User: What surface does this 64-residue minibinder cover on the acyl-coenzyme A thioesterase THEM4 from Gordonia?

Target: MTAVAPESTDTETLTWNDAFGPTTAADDPFADLTRAVSELQEAFTRCRPDRHSALDAAAQLRRVTKQLRAQEVSEDDQLAGRLWSRPGRGQTMAPALTIDEVTDEHAVGRVTVGRFHSGRYALNGGVTPLIFDEILSRLGNSGGRAWGRTASLTVDYRSPAPLHVELTVTADVVGHDGRKRYLRGAITHADVLIAQAHGLWIATRPEYLCAPTDLIDEGGHA

Starting design: MSKASVIVEIDGDGKPTVRTKASPGDIEALREKFKDIIDTFDFSPEQREFLRYAEYRFVARFLQ

Structure prediction before any mutation:
């Protein structure tokens, strides 16, 4: 005899601040896939395989690619880059930033950079802006502030960012002028300033901020 | 009667809040409700990104 347990009903609320607050580790299947891709990219960057190993690895990777393509969806339905509460948001183009604290005026995070994201012996200078954009976006849209977008980002490189060690990433609100928000970022390690950034975020226009409606699921609408 | 519900509220700053009620058997219904809401209303790109994240997060709880 097969017994069927009743399905449990689950209720959850998700706020904007839940998505744009501190990041949390994730253990769902897509988070695991993302970590596996990151690990592969690092191993690929660090290896010098012989002919047999290279051909075999490529064949295995092509099989995985075929499996993932069978699950392909339109851009609007894709997950990568969209998982806001996670380090790296479910993509690997940028190093996965762990954000430990987000307040109205300040954010703090951590990142470790491996060989995949390096240039010559240090963090790739084109990758550094991706780290800043992540933490400045998190801070710029936190608190009771209206939604805003990146208008400009300037990065000053002060010393090489070491690989394979934890870097501290910070962001601060410098000030504001109407819809303009002036933000500042810094990357440090062992009290050495590695890079700093200045960012401008622009708040969305008031008519765009008007709530479209209070919504009720279609099962409840007349 | 529907077993799944999705309610989206937008505050004065344009920031959405999502409330859901669903069970594991409701996954496809939940996805359809999110799709219908996103397609029906003129959300900003950032609001759409948040709503798609909300959909994923609620569905992911049933896939583990």
């Amino acid at each position: 005899m097969t017994a069927v347990a009743p399905e449990s009903t689950d209720t959850e609320t998700l706020t904007w601040n839940d998505a744009f607050g501190p990041t949390t580790a994730a253990d769902d299947p897509f988070a695991d896939l993302t970590r596996a891709v990151s690990e592969l990219q690092e191993a690929f960057t660090r290896c010098r395989p012989d002919r047999h190993s290279a051909l075999d690895a490529a064949a295995q990777l092509r099989r995985v690619t075929k499996q993932l393509r069978a699950q392909e969806v339109s851009e609007d339905d894709q997950l990568a880059g969209r998982l806001w509460s996670r380090p790296g948001r479910g993509q690997t183009m940028a190093p996965a930033l762990t954000i430990d604290e987000v307040t109205d005026e300040h954010a703090v995070g951590r990142v470790t950079v491996g060989r995949f994201h390096s240039g010559r012996y240090a963090l790739n200078g084109g990758v550094t802006p991706l780290i800043f954009d992540e933490i400045l976006s998190r801070l710029g849209n936190s608190g009771g502030r209206a939604w805003g977008r990146t208008a400009s980002l300037t990065v000053d490189y002060r010393s090489p960012a070491p690989l394979h060690v934890e870097l501290t990433v910070t962001a601060d609100v410098v000030g504001h002028d109407g819809r303009k928000r002036y933000l500042r970022g810094a990357i440090t390690h062992a009290d050495v300033l590695i890079a700093q950034a200045h960012g401008l975020w622009i708040a969305t226009r008031p008519e765009y901020l008007c709530a479209p409606t209070d919504l009720i699921d279609e099962g409840g609408h007349a | 009667m529907s077993k799944a519900s999705v309610i989206v509220e937008i505050d004065g700053d344009g920031k959405p809040t999502v409330r859901t009620k669903a069970s594991p058997g409701d996954i496809e219904a939940l996805r359809e409700k999110f799709k219908d809401i996103i397609d029906t209303f003129d959300f900003s790109p950032e609001q759409r990104e948040f709503l798609r994240y909300a959909e994923y997060r609620f569905v992911a709880r049933f896939l583990q």

Reply: It covers a strand near the target's N-terminus and the adjoining helix and loops. The binder's second strand pairs with the backbone of target D10, E12 and L14, while its second helix lies across target L14, W16, A19, L83, W84 and W147. All structures here are predictions, and effects on binding are computed from them rather than measured. Each trial is compared with the parent, the best design so far.

User: What happens with binder edits V18A and A60S?

Reply: The design ranks higher and becomes the parent. On the binder's second strand, A18 keeps the backbone hydrogen bond to target L14. On its second helix, S60 brushes target D28 and P29, where alanine had no lasting contact. The binder shifts, bringing its F41 and F43 against target I216 and taking its F58 off target L14. The smaller strand residue may allow this resettling, but neither edit is tested alone.

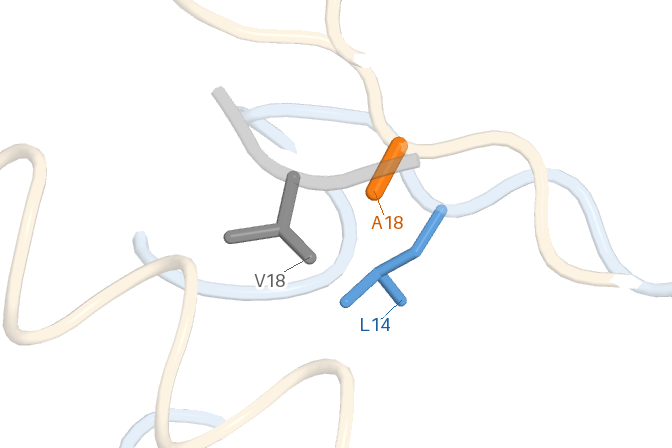
V18A beside target L14, with the old side chain gray, the new one orange and the target's residues blue. In every panel, a dashed line is a polar contact in that particular model; the text follows the consensus of the predictions, so the two can differ.

User: And I10V with E46M?

Reply: That pair ranks far lower. In the parent, binder I10 grazes target T213, D214 and I216 from the first strand, and helix residue E46 rests on target W147. The variant cannot be placed reliably, so its contacts cannot show which edit is responsible.

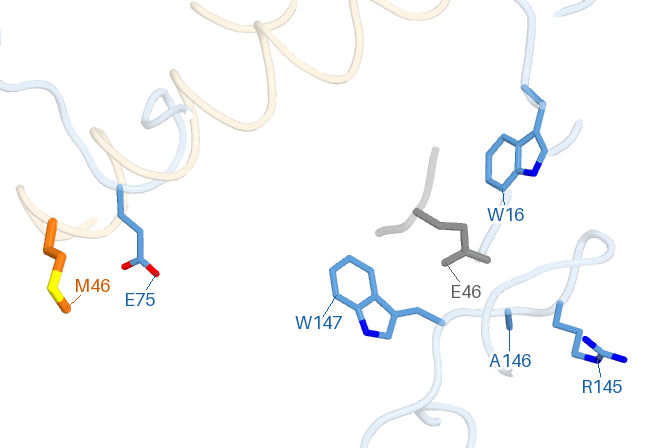
E46M overlaid on the parent's pose, near target W16, R145 and W147.

User: How about V8L, E49D and Y53R?

Reply: They are computed to be strongly unfavorable, leaving no dependable pose. Binder V8 only skims target I216, but E49 forms a salt bridge with target R82, and Y53 lies against target L14, A19 and L83 while hydrogen bonding to S85. Aspartate may be too short for the bridge, and arginine may suit this arginine-bearing target loop poorly.

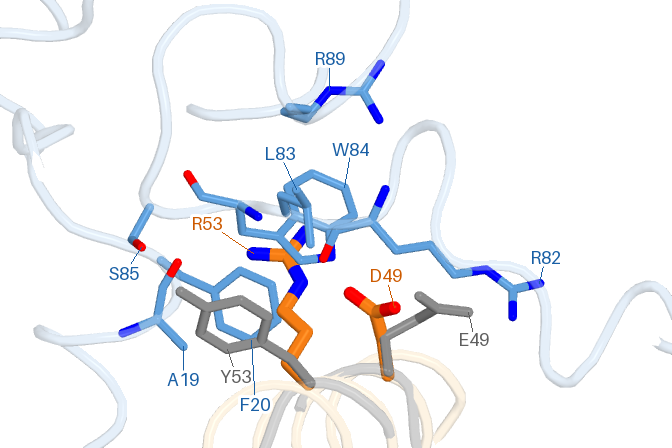
Y53R and E49D on the parent's pose, with target R82, L83, W84 and S85.

User: What do D42H and S44W do?

Reply: They rank lower, so the parent stays. In the binder loop before the second helix, position 42 loses its contact with target C210, while position 44 trades a light touch there for packing against target P206 and Y208. Binder F41 and F43 also leave target I216, so the new aromatic contact may not repay what is lost.

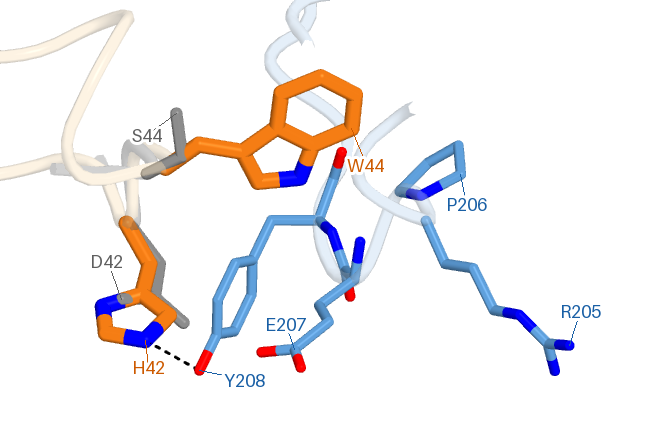
S44W and D42H near target P206 and Y208, with the parent laid onto the new pose.

User: What about P16L, E46M and Y53E?

Reply: This set is computed to be favorable, and all three carry forward. Unlike proline, binder L16 has a backbone NH, and it adds a backbone hydrogen bond with target W16, extending the strand pairing. Where E46 met only target W147, the flexible, nonpolar M46 also reaches W16, F20, W84 and N141. Binder E53 gives up tyrosine's contacts with target L14 and A19, but still bonds to S85 and adds a bond to the W84 backbone. No single edit can take the credit, though E46M is evidently acceptable in this company.

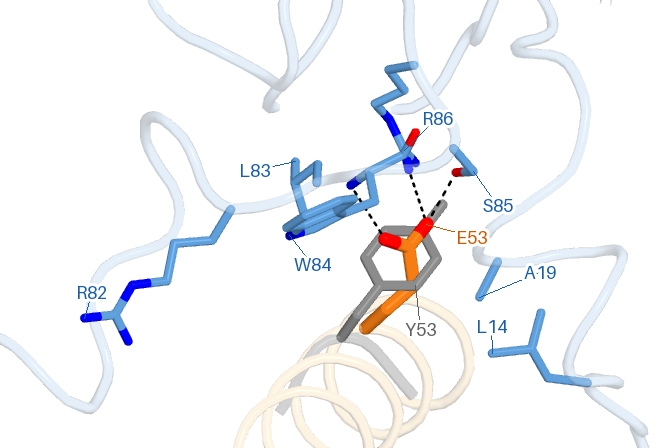
Y53E beside target L83, W84, S85 and R86.

User: How do M46A and F50M fare?

Reply: They rank far lower, and the binder's placement becomes uncertain. In the parent, M46 sits among the target's aromatic rings, and F50, a helical turn away, covers target L14, T15, W16, A19 and F20. Trimming one and removing the other's ring probably hollows out the hydrophobic center of the interface.

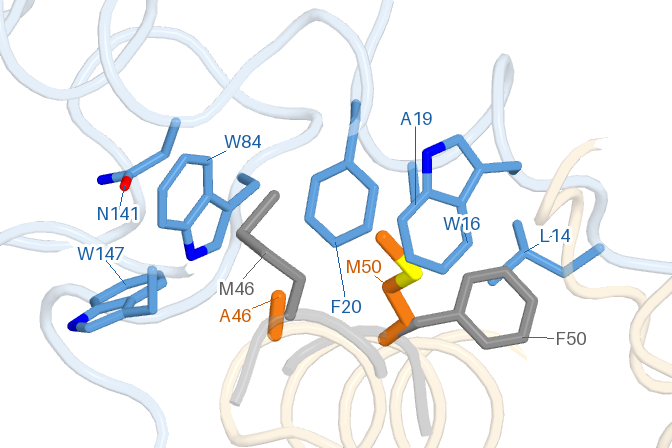
F50M and M46A superimposed on the parent's pose, among target W16, F20, W84 and W147.

User: And R19H with P45F?

Reply: The pair ranks higher and joins the parent. On the binder's strand, H19 keeps arginine's packing against target T13 and adds a hydrogen bond to it. At the helix start, F45 meets target W147 as proline did, perhaps with a better fit between rings. Binder E49 gains contact with target W84, and binder F58 moves from target T13 and L14 to D10 and T11. Either edit, or both, could account for the gain.

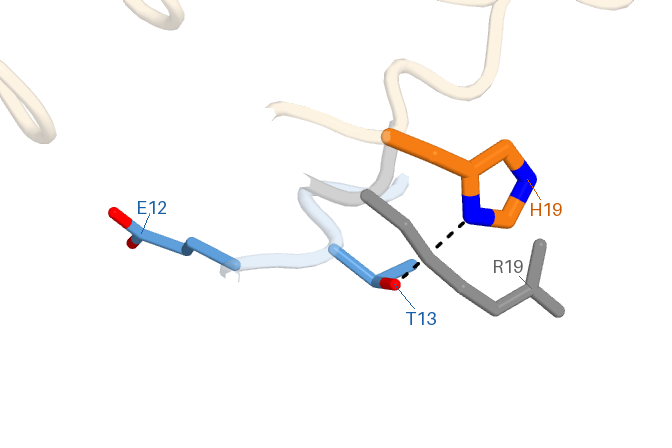
R19H next to target E12 and T13.

User: What comes of K3L, G14M and Q47N?

Reply: The computed effect is very unfavorable, with no trustworthy pose. Binder K3 has no stable target contact, while strand residue G14 grazes target W16 and helix residue Q47 leans on it. Replacing glycine could strain the strand, and asparagine may fall short of that tryptophan, but both are guesses.

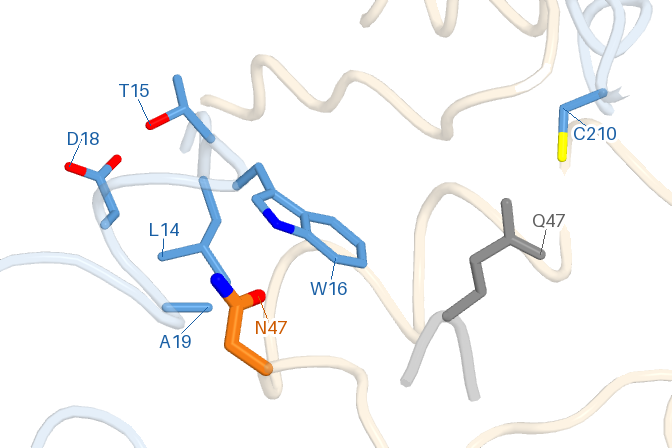
Q47N placed on the parent's pose, near target T15, W16 and A19.

User: What about D26Q and F58A?

Reply: This trial ranks far lower and yields no convincing complex. Binder loop residue D26 has no regular partner on the target, whereas F58 reaches from the helix to target D10, T11 and E12. Losing that ring's cover over the paired strand is a plausible cause, though D26Q may contribute.

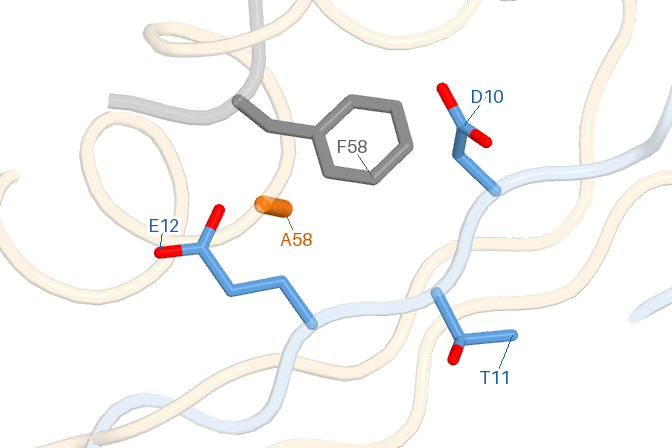
F58A on the parent's pose, facing target D10, T11 and E12.

User: And A18H with F45W?

Reply: Together they are computed to be strongly unfavorable, and the pose is unresolved. Both enlarge binder side chains at the interface: A18 pairs with the backbone of target L14, and F45 lies on target W147. Position 18 accepts valine or alanine, but histidine may crowd it, and tryptophan may be too bulky at 45.

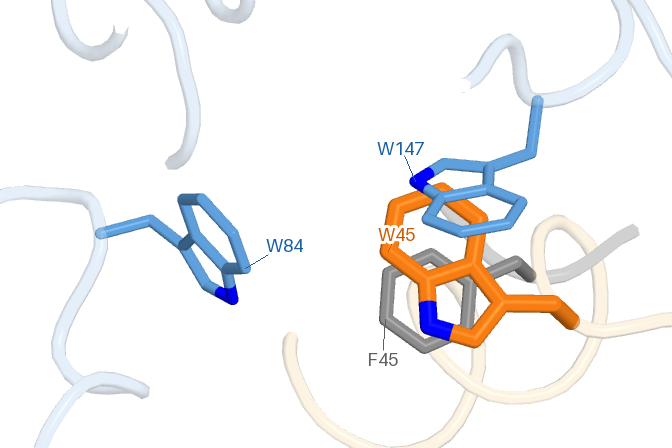
F45W overlaid on the parent's pose, beside target W84 and W147.

User: How does the trial of D42H, Y56Q and R57L go?

Reply: It ranks far below the parent, without a reliable placement. Binder D42 has no persistent contact in this parent. On the helix, Y56 lies against target D28, L79 and L83 and hydrogen bonds to D28 and the F30 backbone, while binder R57 touches target L14 and bonds to S85. Glutamine lacks the ring and leucine the polar tip, so each probably does only part of the job.

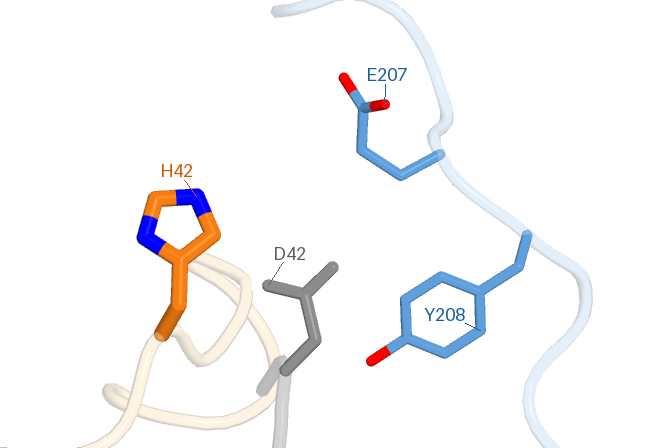
D42H set on the parent's pose, near target E207 and Y208.

User: What do S5D and L16V give?

Reply: A design that ranks far lower. Binder position 5, on the first strand, stays clear of the target, and V16 keeps both the backbone bond and the packing with target W16. The binder moves, however, and its K15, K21 and E49 lose packing against target G143, T11 and W84, respectively. Contacts at the edited positions do not explain so large a drop.

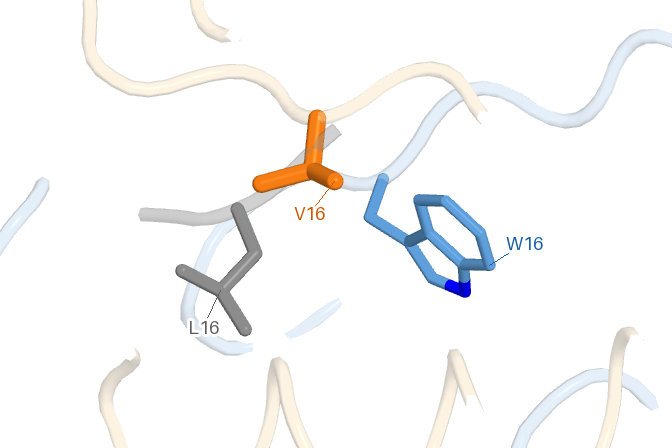
L16V against target W16.

User: And S5E with L63E?

Reply: The ranking is essentially unchanged, and the parent is kept. Neither binder position engages the target before or after, which may be why the added charges are tolerated. Elsewhere, binder E53 gains packing against target S85, and binder K15 loses it with target G143.

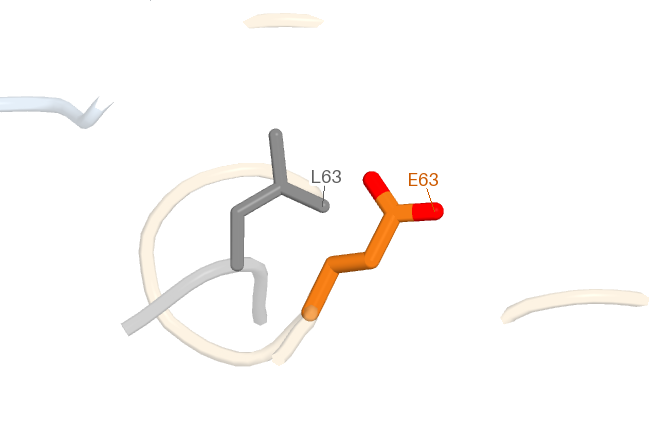
L63E, with no target residue close enough to draw.

User: What happens with I7L and H19L?

Reply: They are computed to be highly unfavorable, and no clear pose emerges. Leucine cannot make the side-chain hydrogen bond that binder H19 can offer target T13. Binder I7 has no lasting target contact, but changing its branching could disturb the first strand, so the cause remains open.

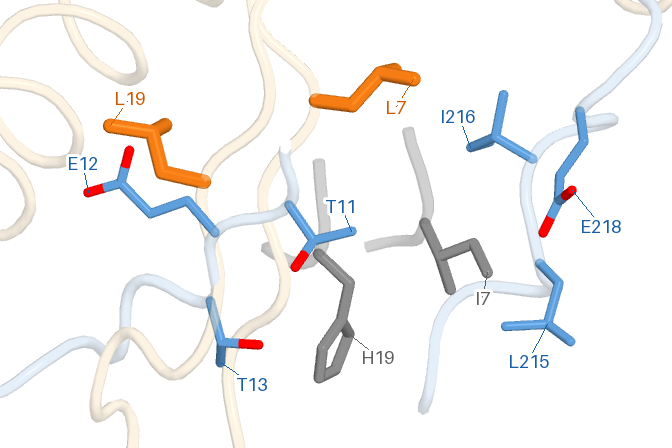
H19L and I7L on the parent's pose, with target T11, E12, T13 and I216.

User: How about D13W, K15H and E49W?

Reply: These rank far lower, with no credible pose. Binder D13 just reaches target G143 and G144. Binder K15 rests on target W16 and G143 and forms a salt bridge with D104, while binder E49 bridges to target R82 and hydrogen bonds to W84. Giving up both charge pairs while adding two bulky rings probably costs too much.

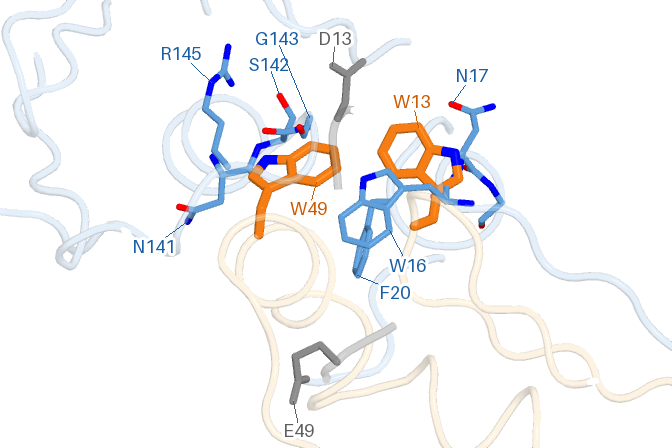
E49W and D13W laid onto the parent's pose, with target W16, F20, N141 and G143.

User: Which design is best overall?

Reply: The one carrying P16L, V18A, R19H, P45F, E46M, Y53E and A60S. It ranks far higher than the start, and its interface is predicted with confidence.

Final design: MSKASVIVEIDGDGKLTAHTKASPGDIEALREKFKDIIDTFDFSFMQREFLREAEYRFVSRFLQ

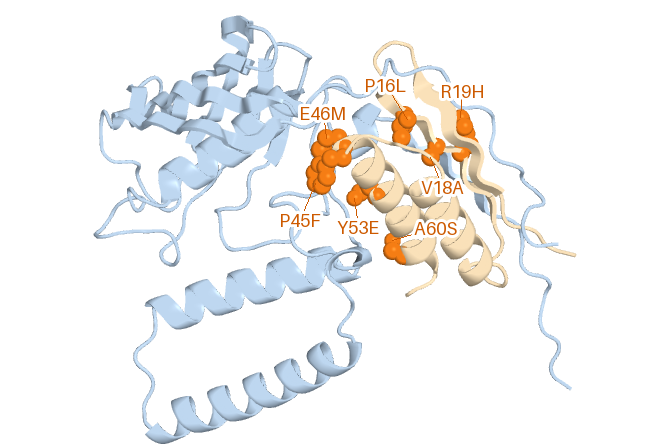
The final complex, with the target pale blue, the binder pale orange and side chains that differ from the start as orange spheres.

User: What does this target want from a binder?

Reply: The predictions favor a strand whose positions 16, 18, 20 and 22 pair with the backbone of target W16, L14, E12 and D10. The best version has leucine at 16, a small residue at 18, and histidine at 19 to bond with target T13.

They also favor a helix with a hydrophobic center: binder F45, M46 and F50 against the patch formed by target W16, F20, W84 and W147, with binder Y56 and F58 adding rings farther along. Around it go matched charges: binder K15 with target D104, E49 with target R82, E53 with target R86, and R61 with target D10 and E12.

Because the edits come in groups, preferences at single positions are inferences. Still, the predictions argue against stripping the helix of its large nonpolar side chains, breaking the salt bridges, or assuming that more bulk improves a contact: every trial that introduces tryptophan ranks below its parent.